# Reading a Nanobody Interface on PqqD, One Mutation at a Time

## The target and its site

The target was the pyrroloquinoline quinone biosynthesis peptide chaperone PqqD, from a candidate bacterial phylum. PqqD proteins are small chaperones that hold a precursor peptide while enzymes turn it into the cofactor PQQ.

Target sequence: MSAVSPDNRPRLAPKARLRWDRKAARYMLLYPERGLVLNATAADVVQLCTGEHTVGVIVERLTAKYAAQPREAIEQEVLTFLTRMAERGLIRNGDD

The binder was a nanobody, a single antibody domain that makes contact mostly through three loops: CDR1, CDR2 and CDR3. Residues are numbered sequentially along each chain.

Starting binder sequence: QVQLVESGGGLVQAGGSLRLSCAASGLTINSFNMGWFRQAPGKEREFVAAIDFNGSTQYADSVKGRFTISRDNSKNTQYLQMNSLKPEDTAVYYCAALGLLTSLDQSDVKYWGQGTQVTVSS

Predicted structure:
Amino acid sequence: MSAVSPDNRPRLAPKARLRWDRKAARYMLLYPERGLVLNATAADVVQLCTGEHTVGVIVERLTAKYAAQPREAIEQEVLTFLTRMAERGLIRNGDD
Amino acid sequence: QVQLVESGGGLVQAGGSLRLSCAASGLTINSFNMGWFRQAPGKEREFVAAIDFNGSTQYADSVKGRFTISRDNSKNTQYLQMNSLKPEDTAVYYCAALGLLTSLDQSDVKYWGQGTQVTVSS
């Protein structure tokens, strides 16, 4: 349960999938036997969790999109969210 | 210090209406995603409604069409209008502050209110 750092390259776990639920008009992060409803901002982050982008790059992209929010607040939110997703086994934040 | 204070709960007949209020201090509600959760006796706290900082709303299937979440940024207050109430809506209702990035699971709530009881009699 290591803390996530800006240099990590988060990747969605193989068993997890991000889906748009048309009936409810919301994103779901689906994994075996369960779904987790995400808000739009969390879904944006999960879409970038391909292993290709550092957390730092993800933060930069969100800062550009959500300019009304301080960068430091966005960074803290991204790190906290990714840590919680890793604790659930939904995102892998290692550099492998 | 963040405080979320609910009001407007009470006893109401089935089919009736209540409006819950949540006054916030220590945070600005239009900078947060805000929500309502409820907990019936012996059950887990469950999601009811959310409103994000840009005004978009989400509802639990069980309340969709009957409940409306809204906010008044000038009063730093969010509301839950509850219409067509059913005995199954009986619960303690909690104001919740959610992060910018969040699931709608109770474990991801940043700040909770103290709760207000809603009791719907048949």

The site on the target offered three kinds of surface. One was a strand edge around Leu36, Val37 and Asn39, where a loop could pair with the backbone. The second was a greasy helical patch, including Thr41, Ala42, Val45, Val78 and Phe81. The third was charged: the acid Glu77, and the bases Arg84 and Arg88.

In the starting model, the binder's CDR3 covered most of this. Leu101 filled the greasy patch, Thr102 and Leu104 paired with the strand, and Asp108 faced the two arginines. From CDR2, Phe53 rested against the target's Tyr66.

Both the structures and the outcomes below were computed: a prediction model judged each change in binding, and nothing was tested in a lab.

## CDR3 between the strand and the arginines

The first variant changed two CDR3 residues of the binder, T102L and D108S. Predicted affinity class for the pair: badly compromised. Thr102 had been hydrogen-bonded to the target's Asn39 through its backbone, and Asp108 had formed salt bridges with Arg84 and Arg88. With both mutations, the model no longer placed the binder reliably. Serine carries no charge to offer two arginines, which may be part of the reason, but the two mutations were not separated. The starting design stayed the best so far.

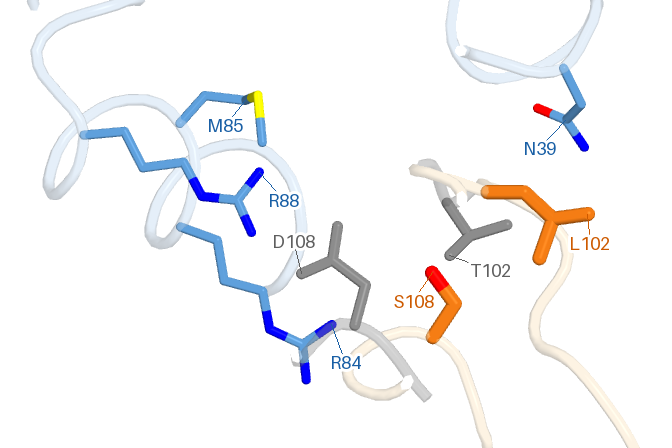
T102L and D108S near target residues Asn39, Arg84, Met85 and Arg88, with the old side chains in gray, the new ones in orange and the target in blue. Here and below, any dashes link polar atoms that lie close in one sampled model; the text follows the consensus of the predictions, so the two can differ.

The next variant combined N33I in CDR1 with L100P and D108Y in CDR3. Adding all three to the binder should make binding far weaker, according to the prediction. Asn33 had only approached the target's Asn39. Leu100 had done more, with backbone hydrogen bonds to Asn39 and Glu77 and packing on Thr41 and Glu77. Again the model lost its grip on where the binder sits. Proline's rigid backbone may suit position 100 poorly, though any of the three could be to blame. The starting design was kept.

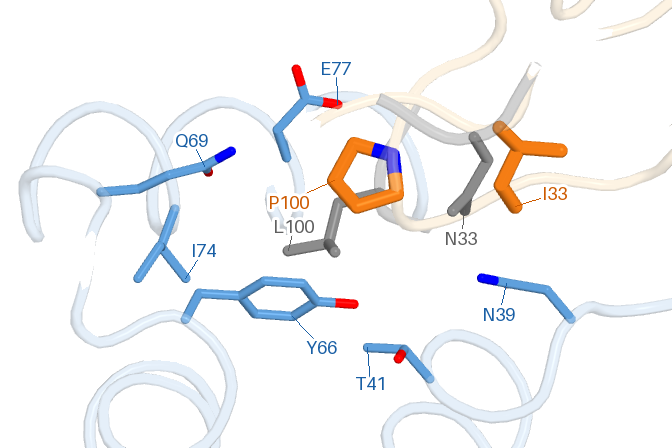
N33I and L100P near target residues Asn39, Thr41, Tyr66, Gln69, Ile74 and Glu77.

## Glu77 and the edge of CDR2

Here Q58V, at the end of CDR2, was paired with L100R in CDR3. My guess, following the model, is that the pair strengthens binding. Arg100 kept the backbone hydrogen bonds of Leu100, and its side chain added a salt bridge with the target's Glu77 and a hydrogen bond to Gln69. Val58 now packed on Arg26, which Gln58 had only approached. There was a price: the binder's Lys110 gave up its own salt bridge with Glu77. Opposite charges meeting at Glu77 plausibly helped, but Q58V came along too. This variant became the best design so far.

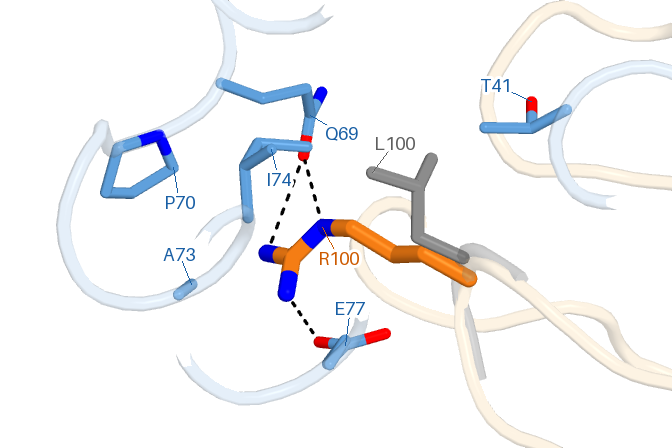
L100R near target residues Thr41, Gln69, Pro70, Ala73, Ile74 and Glu77.

## Small side chains beside Leu36 and Arg26

S103Q was a single mutation in the middle of CDR3. S103Q — predicted call: much worse. Ser103 had packed on the target's Leu36. Gln103 reached Arg88 with a hydrogen bond instead, while Ser107 lost its hydrogen bond to that same arginine and Asp108 lost its salt bridge with it. The longer side chain seems to have displaced better partners, trading a charged contact for a neutral one. The mutation was not carried forward.

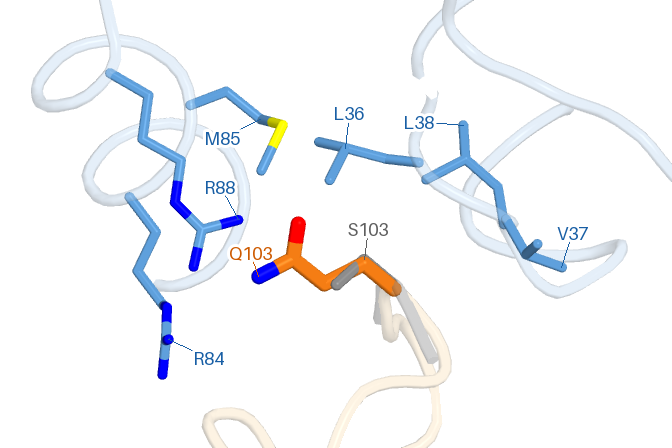
S103Q near target residues Leu36, Val37, Leu38, Arg84, Met85 and Arg88.

Y59P altered a CDR2 residue at the edge of the interface. It seems, on the model's evidence, that the Y59P variant binds the target about as strongly as the best design so far. Tyr59 met the target through a backbone hydrogen bond to Arg26, and Pro59 kept it. The tyrosine side chain probably contributed little here. With no gain to bank, the earlier design was retained.

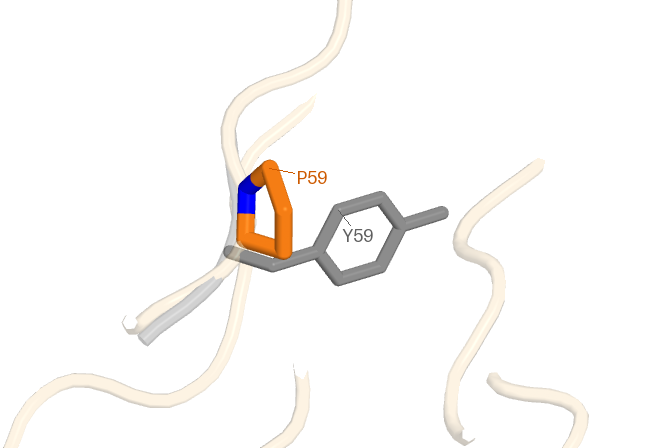
Y59P in CDR2, where no target residue lies close enough to be drawn.

## Along CDR3, with CDR1 and CDR2 alongside

Next came N30S in CDR1 together with L104I and S107T in CDR3. It is binding to the target that was assessed, and this variant is predicted to bind less strongly than the best design so far. On paper the contacts looked healthy. Ile104 kept the strand pairing with Val37 and also packed on Asn39, while Thr107 hydrogen-bonded to both Arg84 and Arg88. One blemish was the binder's Asp61 coming close to the target's Asp21, like charge to like. That may have cost something, but the contacts don't really account for the drop. The best design was unchanged.

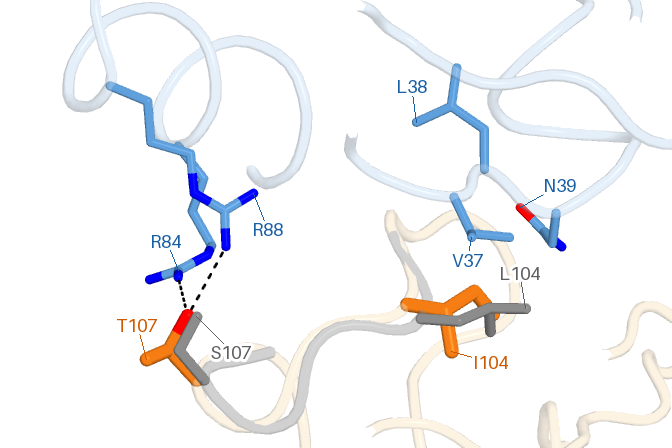
L104I and S107T near target residues Val37, Leu38, Asn39, Arg84 and Arg88.

Another triple variant joined N54I in CDR2 to T102P and S107N in CDR3. Predicted affinity class for the three together: severely compromised. Asn54 had merely neared Tyr66, whereas Thr102 paired with Asn39 by backbone hydrogen bonds and Ser107 bonded to Arg84 and Arg88. None of this survived in a pose the model trusted. Proline cannot take part in backbone pairing as freely as other residues, so T102P is a reasonable suspect, though not a proven one. The variant was dropped.

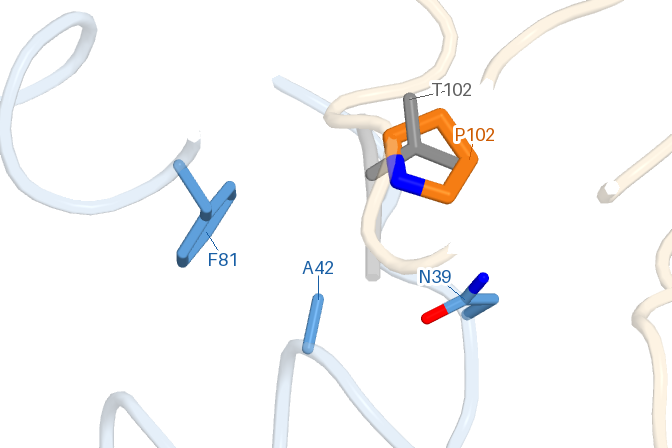
T102P near target residues Asn39, Ala42 and Phe81.

Then two neighbouring CDR3 positions changed at once, R100N and T102I. Adding them to the binder should make binding far weaker, the model suggests. Arg100 had held Glu77 by a salt bridge and Gln69 by a hydrogen bond, and Thr102 was still paired with Asn39. The binder's placement became unreliable. Asparagine is uncharged and cannot replace the salt bridge, but that is unlikely to be the whole story, since the starting design had a neutral Leu100 and still held its place. Which mutation did the damage remains open, and the earlier design stayed in front.

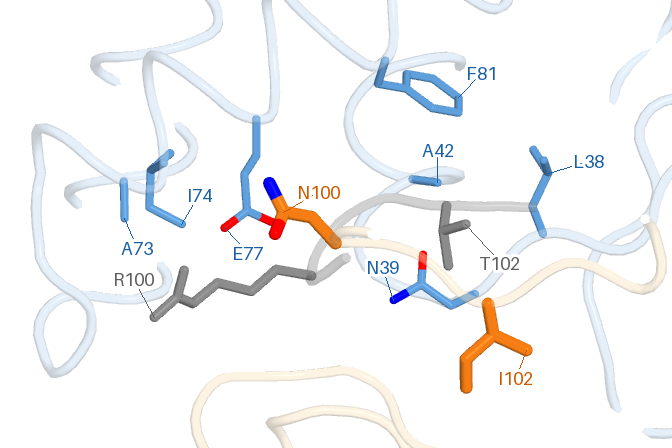
R100N and T102I, with the variant laid onto the earlier design's pose, near target residues Leu38, Asn39, Ala42, Ala73, Ile74, Glu77 and Phe81.

## The greasy patch

L101I swapped one greasy side chain for another of the same size at the centre of CDR3. My guess, again from the prediction, is that L101I strengthens binding. Ile101 still packed on the target's Thr41, Ala42, Glu77, Val78 and Phe81, losing only Val45. Nearby, Asn33 gained a hydrogen bond to Asn39 and Leu104 packed on Leu38, while Tyr59 lost its backbone bond to Arg26. A side chain branched close to the backbone may simply fit this patch better. The mutation stood alone, so it earns the credit, and it joined the best design so far.

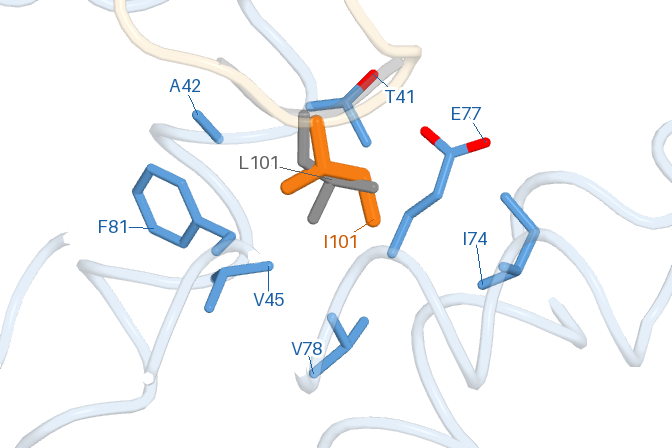
L101I near target residues Thr41, Ala42, Val45, Ile74, Glu77, Val78 and Phe81.

## Back to the arginines and Leu36

The next variant brought together N54F and Y59D in CDR2 with D108M in CDR3. N54F, Y59D and D108M — predicted call: worse. Phe54 packed on Tyr66 just as Asn54 had, and Asp59 recovered the backbone hydrogen bond to Arg26. The clear loss was at position 108, where Asp108's salt bridges with Arg84 and Arg88 gave way to Met108 packing on Arg84 alone. Losing the negative charge is the likeliest cause, though the trio was tested only as a set. None of it was kept.

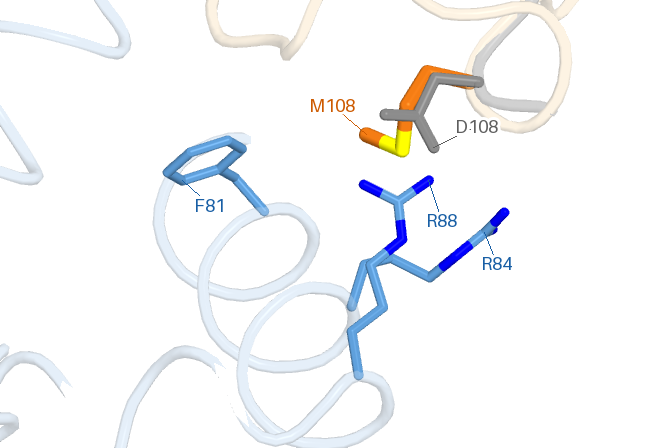
D108M near target residues Phe81, Arg84 and Arg88.

S103Y put a large aromatic ring where the small Ser103 had packed on Leu36. It seems that the S103Y variant binds the target less strongly than the best design so far, at least as modelled. Tyr103 actually touched more of the target, packing on Leu29, Leu36, Leu38, Phe81 and Arg88. Meanwhile Asn33 lost its hydrogen bond to Asn39. Bulk at this spot may strain the loop around it, but the contacts alone would not have foretold the result. Ser103 was retained.

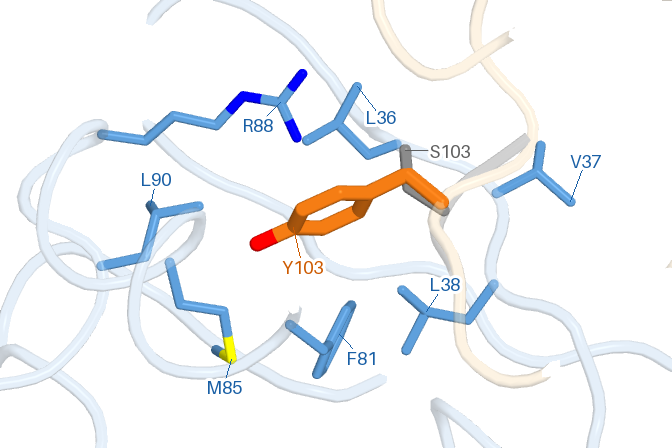
S103Y near target residues Leu36, Val37, Leu38, Phe81, Met85, Arg88 and Leu90.

## CDR2, CDR1 and the rim

S56N was a modest change in CDR2. It is binding to the target that was assessed, and the variant is predicted to bind as strongly as the best design so far. Ser56 had no lasting contact with the target, and Asn56 only came near Ala40. A polar residue replaced another at the rim, with little at stake. The design was left as it was.

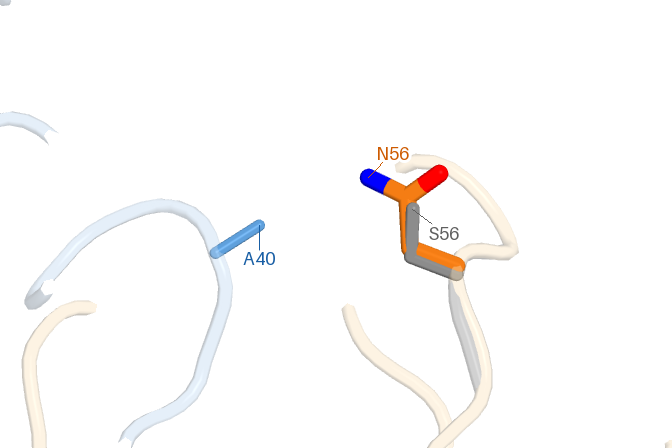
S56N near target residue Ala40.

Three mutations followed together: N33T in CDR1, V58N in CDR2 and Q106K in CDR3. Predicted affinity class for the trio: improved. Thr33 kept the hydrogen bond to Asn39 but not the packing. Asn58 gave up Val58's packing on Arg26 for light approaches to Arg26, Val37, Leu38 and Asn39. Lys106, like Gln106, had no steady contact. Elsewhere, Tyr59 regained its backbone bond to Arg26 and Thr102 packed on Asn39, while Leu104 let go of Leu38. These shifts are small, and they don't show which mutation mattered. All three went into the best design so far.

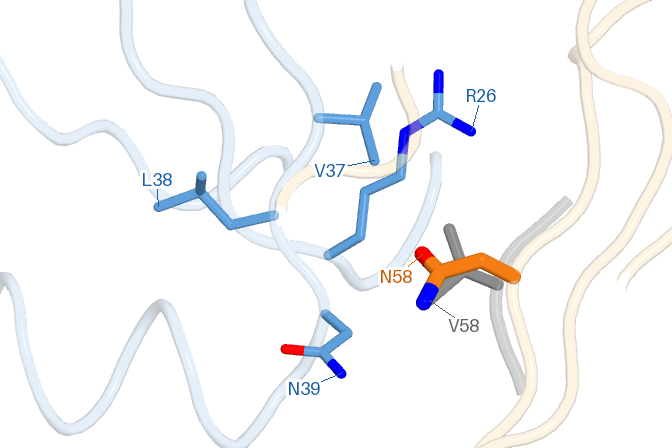
V58N near target residues Arg26, Val37, Leu38 and Asn39.

## The patch and the rim again

I101V shortened the side chain in the greasy patch by one carbon. Adding I101V to the binder should make binding no different, by the model's reckoning. Val101 still packed on Thr41, Ala42, Glu77 and Phe81, giving up only Val78. Valine is also greasy and branched near the backbone, which probably explains why it was tolerated. Ile101 was kept.

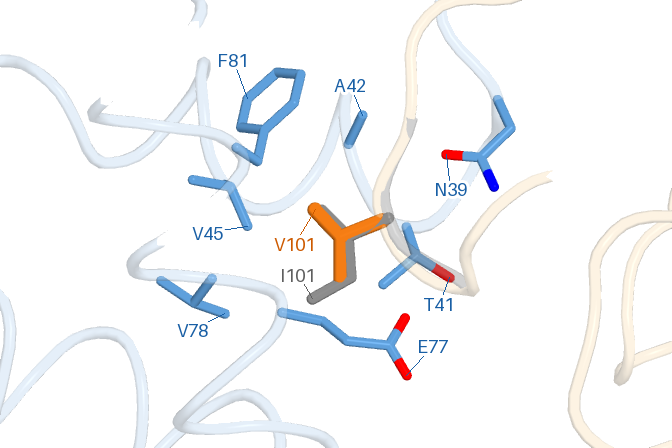
I101V near target residues Asn39, Thr41, Ala42, Val45, Glu77, Val78 and Phe81.

Y59D returned to the edge of CDR2, this time by itself. My guess, from the prediction, is that Y59D leaves binding unchanged. Asp59 held the same backbone hydrogen bond to Arg26 that Tyr59 had. As the side chain made no lasting contact before or after, its chemistry appears to matter little. Tyr59 remained.

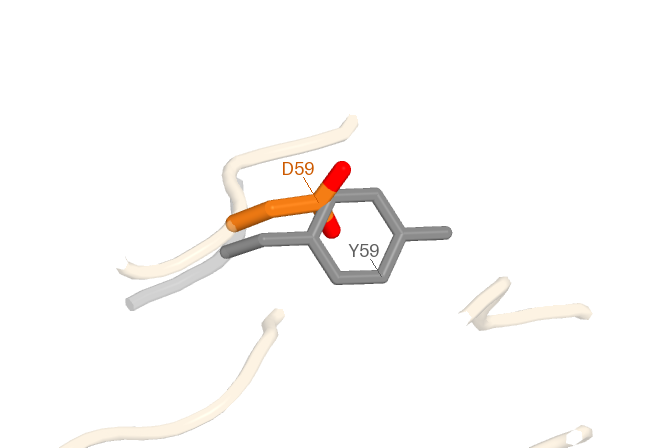
Y59D in CDR2, where no target residue lies close enough to be drawn.

Y59W placed a still larger aromatic side chain at the same position. Y59W — predicted call: no difference. The backbone bond to Arg26 survived once more. Two contacts elsewhere did fade: Phe53's packing on Thr41, and the hydrogen bond from Lys64's side chain to the backbone of Ala24. Neither seems to have weighed much in the prediction. The design stayed the same.

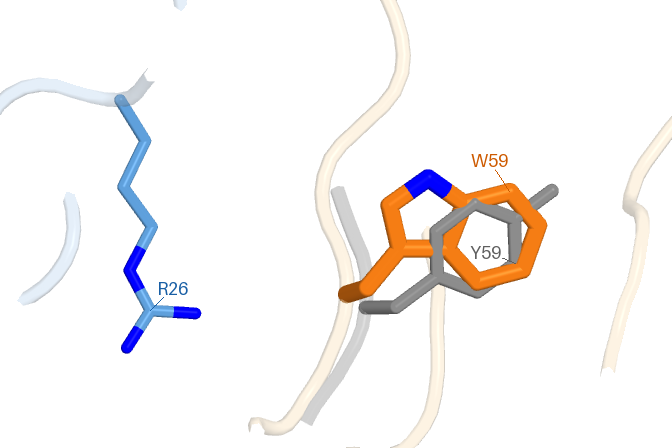
Y59W near target residue Arg26.

G99Y gave a bare glycine at the start of CDR3 a large side chain. It seems, in the model, that the G99Y variant binds the target about as strongly as the best design so far. Gly99 had only skirted Asn39 and Glu77. Tyr99 packed on Glu77 and Thr80, and Ile101 gained a backbone hydrogen bond to Glu77. Perhaps the added surface was offset by a cost in loop flexibility, but the contacts don't say. Gly99 was kept.

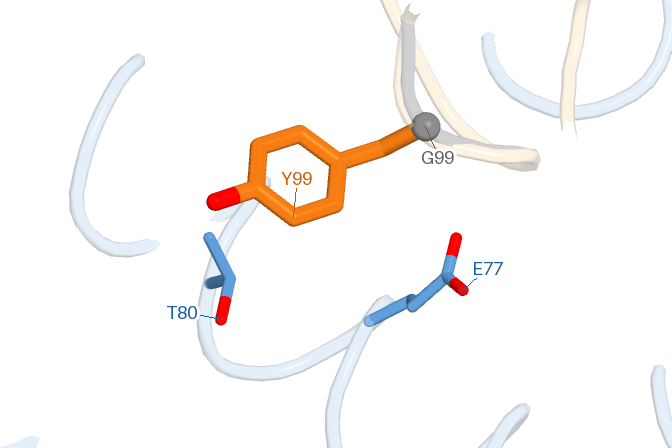
G99Y near target residues Glu77 and Thr80.

S56M tried a long, greasy side chain at the CDR2 rim. It is binding to the target that was assessed, and the S56M variant is predicted to bind as strongly as the best design so far. Ser56 had hovered near Ala40, and Met56 made no steady contact. A side chain that finds no partner has little to add. Ser56 stayed.

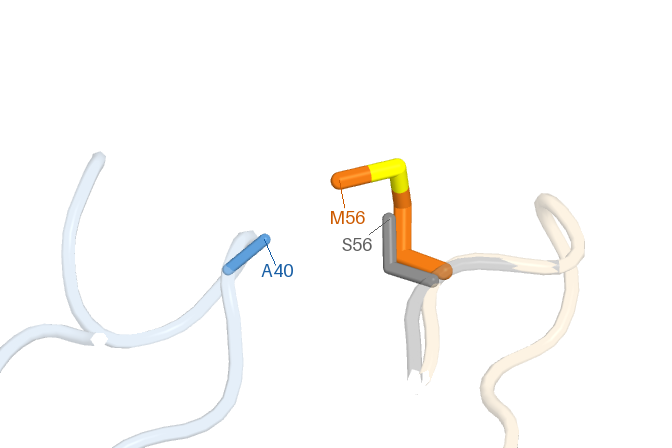
S56M near target residue Ala40.

## The finished interface

The best design overall was therefore the one reached with N33T, V58N and Q106K. Relative to the start, it carries N33T, Q58N, L100R, L101I and Q106K, and it is predicted to bind far more strongly.

Final binder sequence: QVQLVESGGGLVQAGGSLRLSCAASGLTINSFTMGWFRQAPGKEREFVAAIDFNGSTNYADSVKGRFTISRDNSKNTQYLQMNSLKPEDTAVYYCAALGRITSLDKSDVKYWGQGTQVTVSS

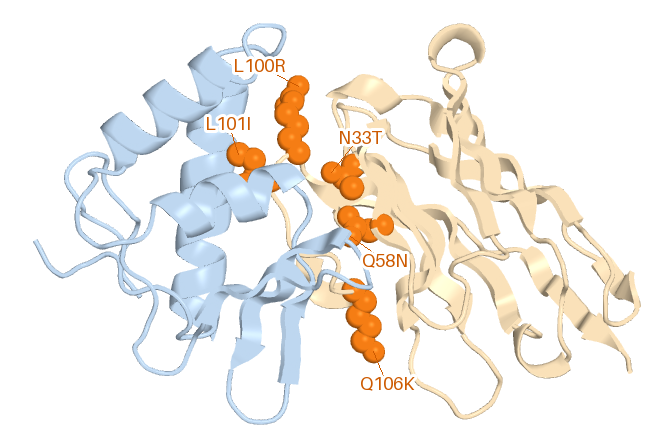
The whole final complex, with the target in pale blue, the binder in pale orange and the side chains that differ from the start as orange spheres.

## What this target wants from a binder

The predictions favor a CDR3 that does most of the work. At position 100, they favor a positive side chain facing the target's Glu77, with the backbone bonds to Asn39 and Glu77 intact. Arginine's advantage was seen only alongside Q58V. At 101, a greasy side chain branched near the backbone suits the patch around Ala42 and Phe81: isoleucine outdid leucine, and valine matched isoleucine.

Position 103 should stay small. Glutamine and tyrosine each lowered predicted binding when tested alone, even though both found new contacts. Position 108 should probably stay negative, opposite Arg84 and Arg88. Serine, tyrosine and methionine all appeared there in weaker variants, though always in company. The same caution covers Thr102, whose replacements by leucine, proline and isoleucine all coincided with a lost pose. Leu104 and Ser107 are also best left alone until their changes are tested singly.

Around the loops, a polar residue at 33 can reach Asn39, and asparagine at 58 is a reasonable choice, its benefit not separated from that of its companions. Phe53, packed on Thr41, Tyr66 and Gln69, was never varied. Positions 56, 59 and 99 tolerated every change made to them alone, so they offer freedom rather than obvious gains.

The things to avoid are bulk beside Leu36, loss of charge opposite the arginines, and proline where CDR3 pairs with the strand. The broader lesson is that more contacts did not reliably mean stronger predicted binding.